# Reading a minibinder interface on a META domain protein

The target is a META domain-containing protein from Bacteroidota: MKKSMWLAAAALWAGWLTTGCATQRNVALPQDVTYVIVSIGGYDTDKDGRPDITFAKSGQFFGSTGCNRYFGQYLSEGPDIEVVGNVGMTRMYCHNQAEQEQLLAREIVKIKKFEVRGNRLTLTTEDGLKIEGVRAK

The starting binder is an 80-residue helical minibinder: SEEEIEYTPEDKAFIKEFRKENGLSESDLSPKDRNVIVRFFRLFKKNGGADINFIFEIFRKFSSDEVEEMIDDYIAQADQ

Predicted starting complex, target first:
């Protein structure tokens, strides 16, 4: 008595198999994002005046040493990064941050690689020293 | 006395664009401020065609006196 009204439903999935797609740990260098530098080769930066760094999409970077301000230029390709040209810096006397400023100024010009994992940035120098940053916002 | 810098037409166009982008009138920039802006523009013009947005961000983040010191330090190193 009851007529069949079954309709075959076809699920049209365009082969969106993203299962097992490994999360890419290393992302492109974020532009216009400020990182607070918390460690330079194991040196813990001064909690009352941490350095910071921001990379602009025009190939410049800038920030604070915790005392002075600075800027420079960089090139990057994949995980590779290189500071090019000079780093210009203000020349205020640093009562409490002189050591971290000197260390940052010395090491930032030597960076060769970067890695971004979540809110953390790691810059690795040609000698293997690591500058560790945490995203400010 | 104040420093004098002879502005090219390109420098004047950049100052005009800088004011427009930042909502500034002519009276909002002192002669010293304009000189520092032009020096920064010239410095980065030959380094891959200065990104105007980066220049604007620097001047929003740093005072003209700070930028002038950074420019002076940058140039002094280049002369070594």
């Amino acid at each position: 008595m009851k007529k069949s009204m079954w309709l075959a439903a076809a699920a049209l999935w365009a082969g969106w198999l993203t299962t097992g797609c490994a999360t890419q740990r290393n992302v492109a260098l974020p532009q216009d994002v400020t990182y607070v530098i918390v460690s330079i080769g194991g040196y813990d930066t001064d909690k009352d005046g941490r350095p910071d760094i921001t990379f602009a999409k025009s190939g410049q970077f800038f920030g604070s040493t915790g005392c002075n301000r600075y800027f420079g230029q960089y090139l990057s390709e994949g995980p590779d990064i290189e500071v090019v040209g000079n780093v210009g810096m203000t020349r205020m006397y640093c009562h409490n941050q002189a050591e971290q400023e000197q260390l940052l100024a010395r090491e930032i010009v030597k960076i060769k690689k970067f890695e971004v994992r979540g809110n953390r940035l790691t810059l690795t120098t040609e000698d293997g020293l690591k500058i560790e940053g945490v995203r400010a916002k | 006395s104040e420093e004098e810098i002879e502005y090219t037409p390109e420098d004047k166009a950049f100052i005009k664009e800088f004011r427009k982008e930042n909502g500034l009138s002519e009276s909002d920039l002192s002669p010293k401020d304009r000189n520092v802006i032009v020096r920064f523009f010239r410095l980065f013009k030959k380094n891959g065609g200065a990104d105007i947005n980066f220049i604007f961000e620097i001047f929003r983040k740093f005072s003209s006196d700070e930028v002038e010191e950074m420019i002076d330090d940058y140039i002094a190193q280049a002369d070594q």

The target site consists of strands and their adjoining loops. The strands display the aromatic rings of Phe62 and Phe71 alongside Gln60, Arg69 and Gln73, while the loops contribute Asp32, Ser58 and the stretch from Asn86 to Arg91. The binder meets this surface mainly with helices 2, 3 and 4.

All structures and binding outcomes here are computed predictions, with no experiment behind them. Each mutant is made from, and compared with, the best design so far, called the template.

## 1. D51E+I71V

Binder Asp51, in a loop, rests against target Ser58, and Ile71 in helix 4 grazes target Phe71. Predicted binding with D51E+I71V holds, and the template stays unchanged. Both replacements keep the old contacts, which suggests room here for a longer acid and a smaller branched side chain.

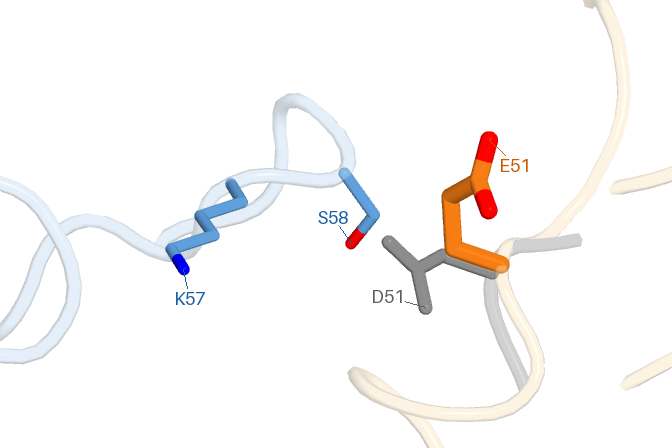
D51E beside target Lys57 and Ser58, with the old side chain gray, the new one orange and target residues blue. Only one of the repeated predictions is pictured each time, with dashes for its possible hydrogen bonds; the text counts only contacts that most of the models share.

## 2. F62P+E66R

The binder's loop residue Phe62 lies against target Phe62 and Arg69. Glu66, in helix 4, forms a salt bridge with that arginine and touches target Thr90. F62P+E66R is expected to lower affinity sharply, and no reliable bound arrangement emerges. Proline removes an aromatic ring and constrains the backbone, while Arg66 would face a like charge. Either could be responsible.

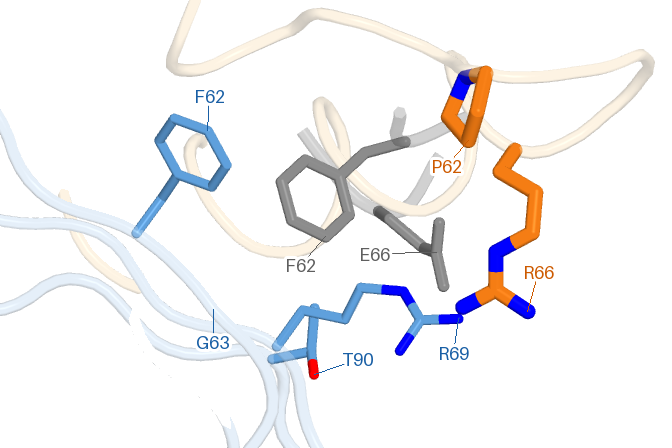
F62P+E66R laid onto the template's pose, with target Phe62, Gly63, Arg69 and Thr90.

## 3. F62W+Y74H

Binder Phe62, the neighbor of target Phe62 and Arg69, now changes along with Tyr74. This helix 4 tyrosine covers target Phe71, Asn86 and Gly88 and hydrogen-bonds to Gln73. The predicted effect on binding is detrimental, and the mutant's placement is uncertain. Tryptophan may be too bulky, or the smaller, more polar histidine may fail to span the tyrosine's partners.

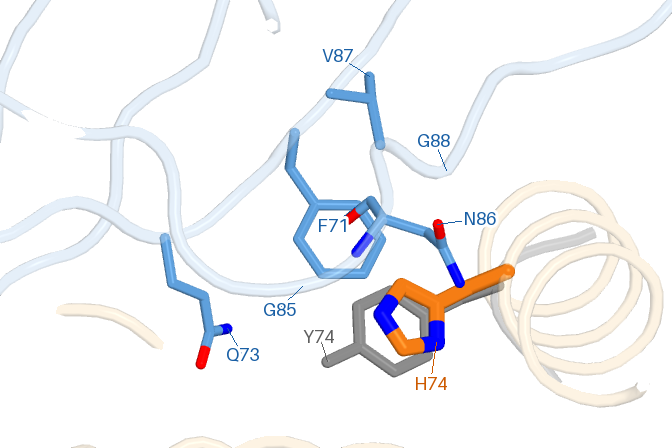
Y74H with target Phe71, Gln73 and Gly85 through Gly88.

## 4. A13E+E57Q

Binder Ala13, in helix 1, has no lasting contact with the target. Glu57, in helix 3, sits near target Asp32, which is also negative. A13E+E57Q behaves as an improved binder in the prediction and becomes the template.

Gln57 hydrogen-bonds to target Asp32 and leans on target Phe62. Binder Leu43 also reaches target Phe71, while binder Phe44 lets go of target Phe71 and Gln73. Trading repulsion for a hydrogen bond is the likely benefit, although a contribution from A13E cannot be excluded.

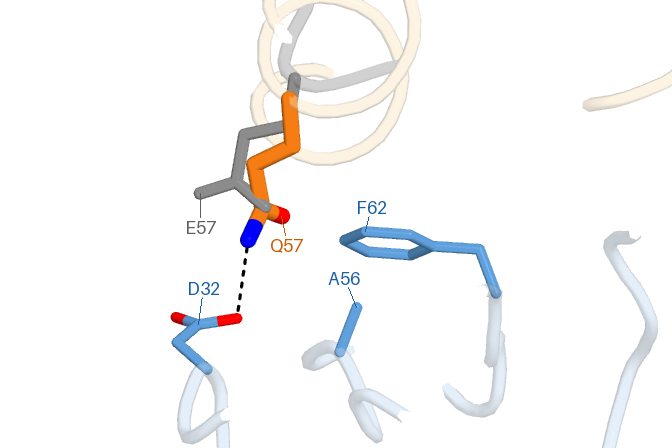
E57Q with target Asp32, Ala56 and Phe62.

## 5. Q57H+M70L

Binder Gln57 engages target Asp32 and Phe62, and Met70 in helix 4 nestles among target Arg69, Tyr70, Phe71, Gly88 and Met89. If Q57H+M70L goes ahead, the template is predicted to remain much the better binder. The mutant cannot be placed with confidence. Branched leucine may fit poorly where flexible methionine lies, and histidine may miss the glutamine's hydrogen bond.

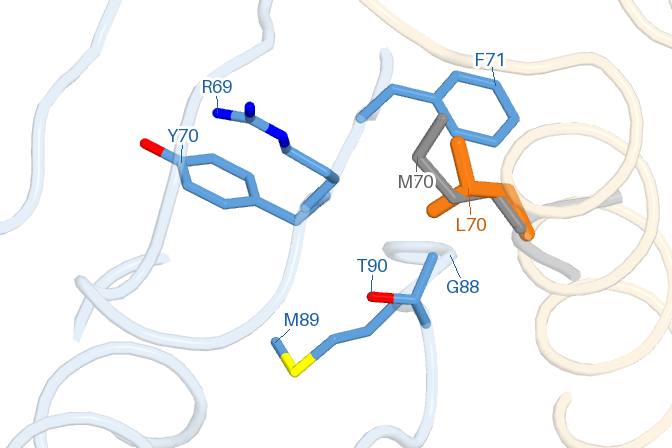
M70L among target Arg69, Tyr70, Phe71 and Gly88 through Thr90.

## 6. A50V+E66Q

Binder Ala50, in a loop, brushes target Ser58, while Glu66 pairs with target Arg69 and touches Thr90. Modelled binding with A50V+E66Q worsens greatly.

Gln66 keeps the Thr90 contact but loses the salt bridge. Val50 only skims target Ser58 and Gln60, and binder Phe44 regains target Phe71. Because glutamine is close to glutamate in size, the missing charge is the likeliest cause, though valine may share the blame.

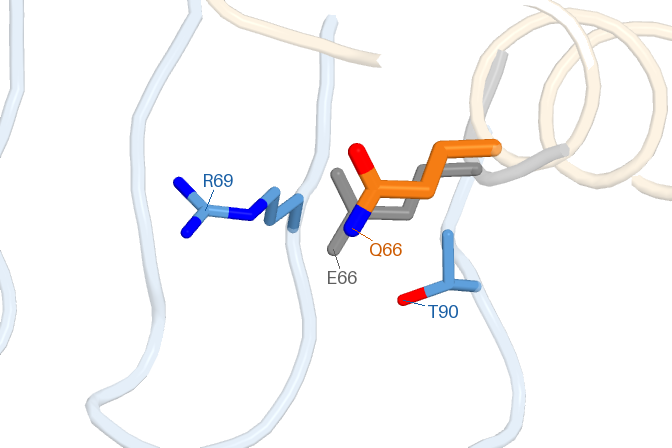
E66Q with target Arg69 and Thr90.

## 7. P9D+P31K

Binder Pro9 in helix 1 and Pro31 in helix 2 make no persistent target contact. P9D+P31K is expected to lower affinity. Neither replacement engages the target, and binder Phe44 picks up target Phe71 and Gln73, so the contacts do not explain the decline. The prolines may help set the binder's own shape.

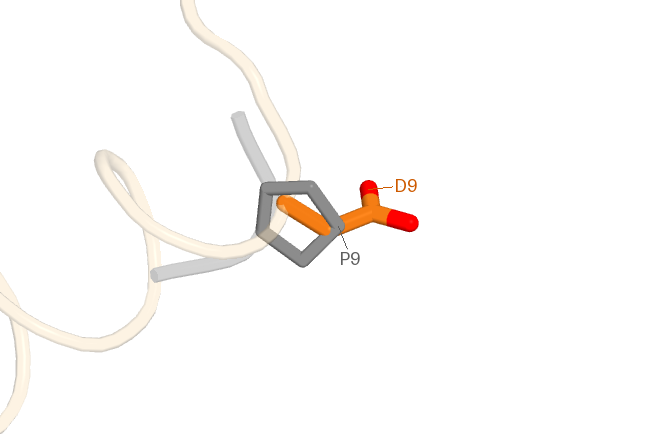
P9D, with no target residue close enough to draw.

## 8. F40L+F62M

Binder Phe40, in helix 2, meets target Phe71, and binder Phe62 meets target Phe62 and Arg69. The computed effect of F40L+F62M is unfavorable.

Leu40 loses steady contact, and Met62 retains only target Arg69. Binder Glu66 loses its salt bridge and its contact with target Thr90, and binder Met70 parts from Arg69. Binder Asp51 also approaches the like-charged target Asp32. New contacts from binder Phe44 to target Phe71, and from the binder's Gly49 backbone to target Gln60, apparently do not compensate. One or both rings probably help seat the wider interface.

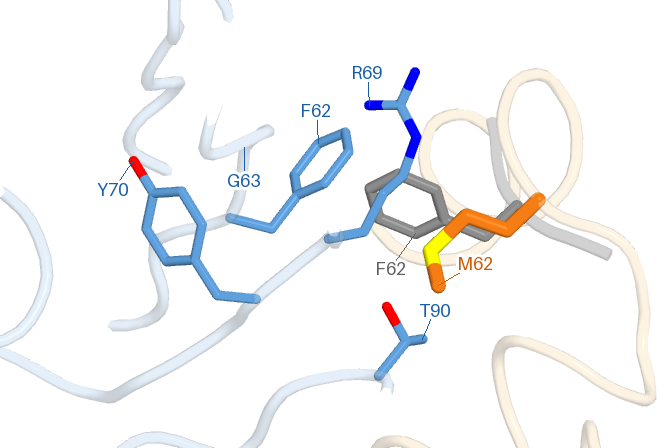
F62M with target Phe62, Gly63, Arg69, Tyr70 and Thr90.

## 9. I71Q+Y74M

Binder Ile71 lightly touches target Phe71, while Tyr74 spans target Phe71, Gln73, Asn86 and Gly88. I71Q+Y74M is modelled as a severely compromised binder, with no dependable bound position. Methionine offers neither a ring nor a hydroxyl, and a polar glutamine at 71 may disturb the binder's own packing.

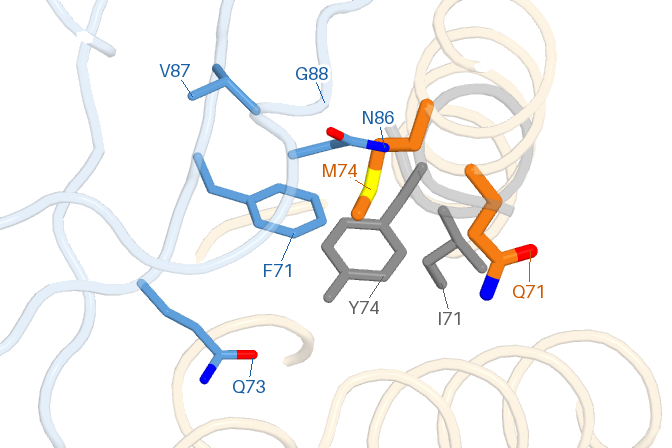
I71Q+Y74M with target Phe71, Gln73 and Asn86 through Gly88.

## 10. E2D+A50K

Binder Glu2, near the amino terminus, has no regular target partner, and Ala50 just reaches target Ser58. With E2D+A50K in place, the template is predicted to be outperformed, so both mutations are carried forward.

Asp2 still has no partner, and Lys50 merely brushes Ser58, leaving the gain unexplained by contacts. An extra positive charge might suit this acidic binder, but that is conjecture.

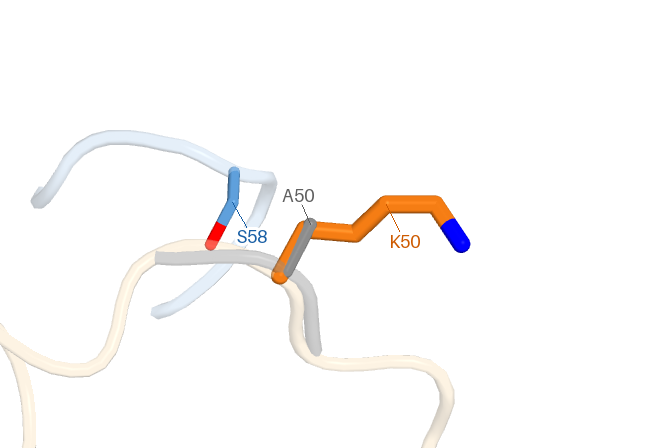
A50K beside target Ser58.

## 11. Q57R+E69K

Binder Gln57 contacts target Asp32 and Phe62. Glu69, in helix 4, rests on target Thr90 and hydrogen-bonds to the backbone of Arg91. Predicted binding with Q57R+E69K worsens drastically, and no trustworthy complex results. Arginine could in principle pair with Asp32 but may be too long for the space, while lysine may be repelled by Arg91.

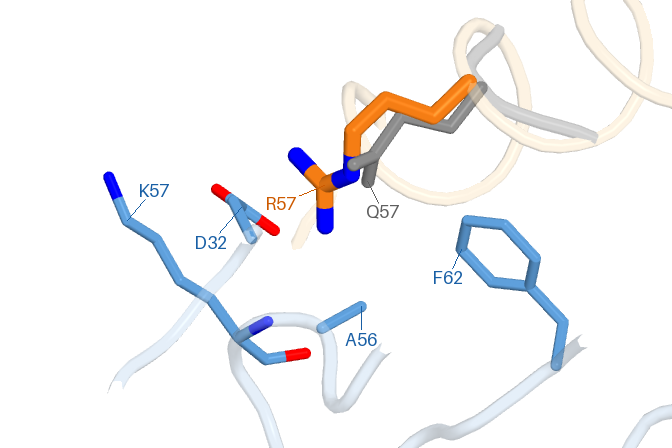
Q57R laid onto the template's pose, with target Asp32, Ala56, Lys57 and Phe62.

## 12. F18I+K46A

Neither binder Phe18 in helix 1 nor Lys46 in helix 2 touches the target consistently. F18I+K46A is expected to reduce affinity. The replacements make no steady contact either, and the only addition, binder Asp51 against target Ser58, offers no explanation. Losing the large ring may loosen the packing between the binder's helices.

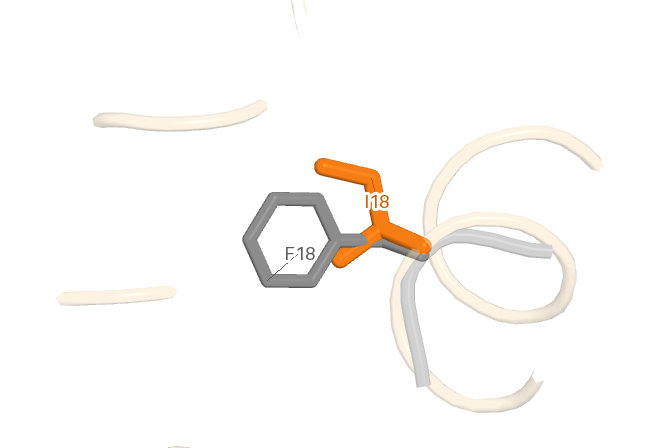
F18I, with no target residue within drawing range.

## 13. S63T+E69A

Binder Ser63 is a loop residue without a stable target contact, and Glu69 meets target Thr90 and the Arg91 backbone. The predicted effect of S63T+E69A is favorable, and this mutant becomes the template.

Ala69 still touches Thr90 but gives up the hydrogen bond, and Thr63 gains no partner, so no new contact accounts for the result. Alanine may stabilize helix 4 and ease the crowding of negative charge between binder Glu66 and Asp73. Threonine may also contribute by shaping the loop.

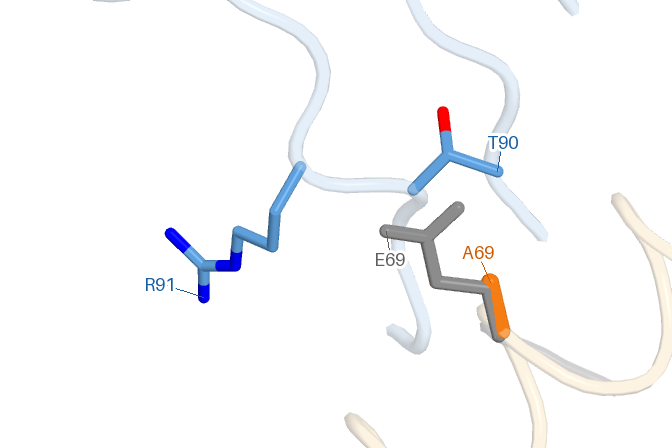
E69A with target Thr90 and Arg91.

## 14. F44H+D73S

In this template, binder Phe44 in helix 2 only grazes target Gln60. Asp73, in helix 4, touches target Met89, hydrogen-bonds to its backbone and forms a salt bridge with target Arg91. F44H+D73S behaves as a weaker binder in the prediction.

His44 hydrogen-bonds to Gln60, and Ser73 keeps the Met89 interactions while adding target Gly88. However, the salt bridge disappears, and binder Phe54 leaves target Phe71. These losses plausibly outweigh the gains.

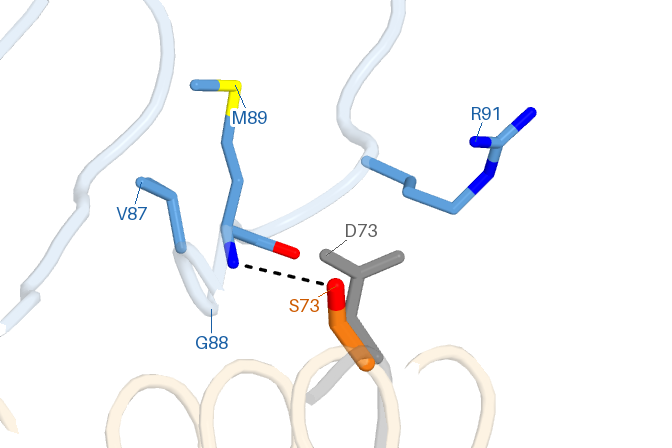
D73S with target Val87, Gly88, Met89 and Arg91.

## 15. K61N+D73I

Binder Lys61, in helix 3, lies against target Phe62, and Asp73 holds target Met89 and Arg91. If K61N+D73I is made, the template is expected to be by far the better binder. The mutant finds no convincing placement. Isoleucine's side chain can form neither of the aspartate's polar interactions, and asparagine lacks the long hydrocarbon stem that lysine can lay on a ring.

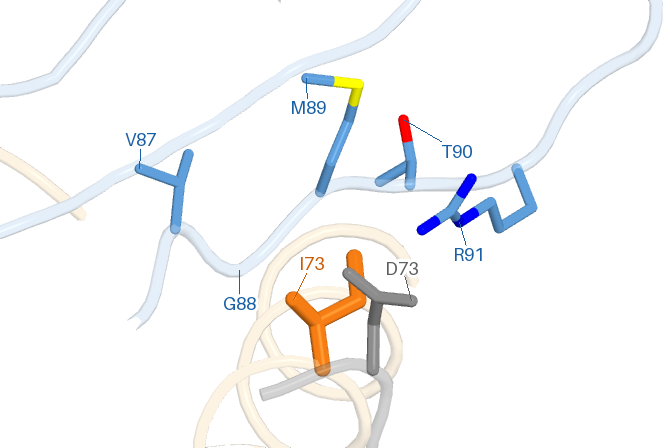
D73I laid onto the template's pose, with target Val87 through Arg91.

## 16. A69L+Y74L

Binder Ala69 touches target Thr90, while Tyr74 covers target Phe71, Asn86 and Gly88 and bonds to Gln73. Computed binding with A69L+Y74L worsens steeply.

Leu69 keeps Thr90, but Leu74 retains only Asn86 and Gly88, and the binder shifts. Its helix 3 makes new contacts with target Arg69, Phe71 and Gln73 while leaving Ala56, and its Leu43 and Asn47 lose target Phe71 and Gln73, respectively. The tyrosine probably anchors the pose: every mutant lacking it fares worse, though each carries a second mutation.

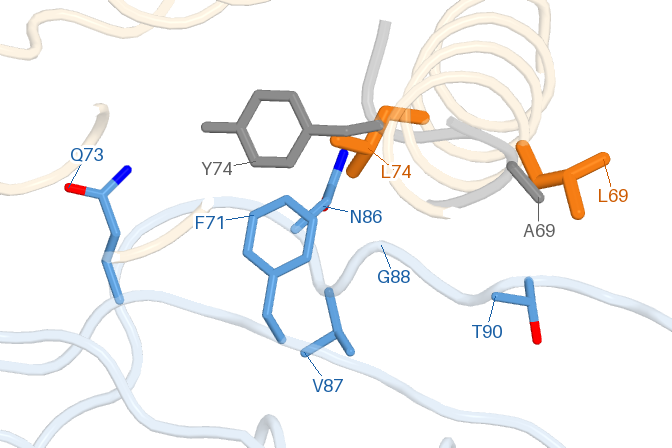
A69L+Y74L with target Phe71, Gln73, Asn86 through Gly88, and Thr90.

## 17. E66Y+M70R

Binder Glu66 pairs with target Arg69 and touches Thr90, and Met70 fits between the target's Arg69 to Phe71 strand and its Gly88 and Met89. E66Y+M70R is expected to lower affinity severely, and the bound geometry is unresolved. The likely problem is that the pair removes Arg69's acidic partner and puts a positive charge beside it, where a nonpolar side chain had fitted.

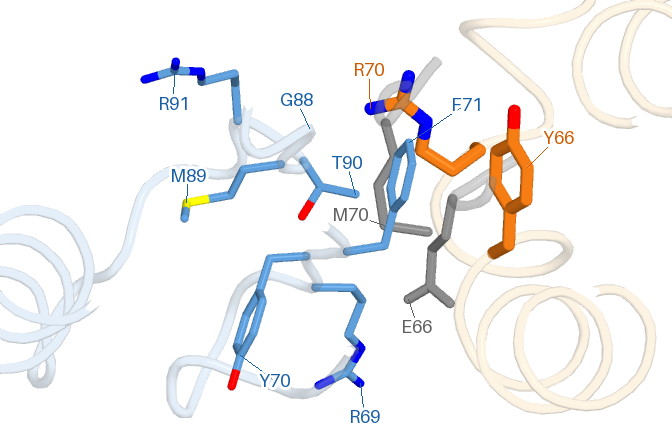
E66Y+M70R laid onto the template's pose, with target Arg69 through Phe71 and Gly88 through Arg91.

## 18. F44M+I58V

Binder Phe44 skims target Gln60, and Ile58 in helix 3 presses on target Phe62. The modelled effect of F44M+I58V is detrimental. Met44 reaches target Phe71, Val58 keeps Phe62, and binder Phe54 exchanges target Phe71 for Phe61. The contacts give no clear cause, but valine may cover its ring less fully, or the change at Phe54 may be costly.

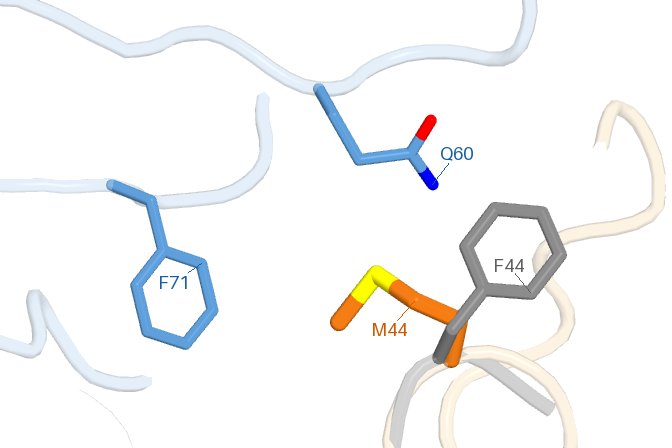
F44M with target Gln60 and Phe71.

## The best design and its lessons

The best design is mutant 13, which carries E2D+A13E+A50K+E57Q+S63T+E69A: SDEEIEYTPEDKEFIKEFRKENGLSESDLSPKDRNVIVRFFRLFKKNGGKDINFIFQIFRKFTSDEVEAMIDDYIAQADQ

It is predicted to bind far better than the starting design, and its interface is modelled with confidence.

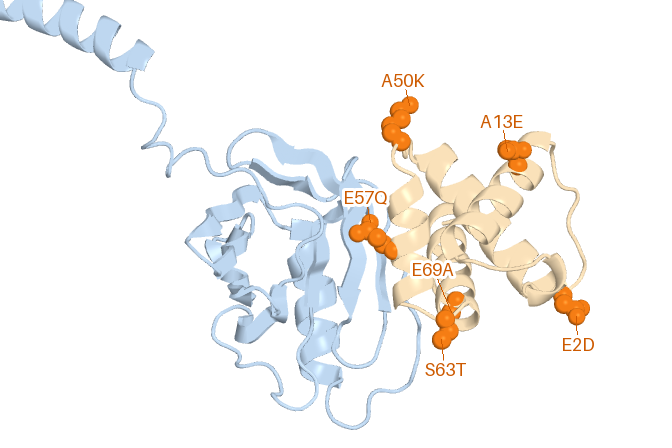
The whole final complex, with the target pale blue, the binder pale orange and side chains that differ from the start as orange spheres.

The predictions favor broad nonpolar cover over the target's two rings. Binder Phe54, Ile58, Lys61 and Phe62 surround target Phe62, while binder Phe40, Leu43, Phe54, Met70 and Tyr74 meet target Phe71. The preferred binder keeps phenylalanines at 40 and 62, a flexible methionine at 70, and a tyrosine at 74 that also bonds to target Gln73.

Around this core, they favor matched polar partners: a neutral amide at binder position 57 for target Asp32, and acids at 66 and 73 for target Arg69 and Arg91. Binder Asp73 and Gln77 also hydrogen-bond to the backbone of the target loop, and a small alanine suffices at binder position 69.

Since the mutations come in pairs, advice on single positions is an inference. With that caution, the predictions argue against removing the binder's acids at 66 and 73, placing positive charge at 57, 66, 69 or 70, and replacing its interface aromatics. They also favor keeping binder Pro9, Phe18, Pro31 and Lys46, some of which may support the fold that presents the interface.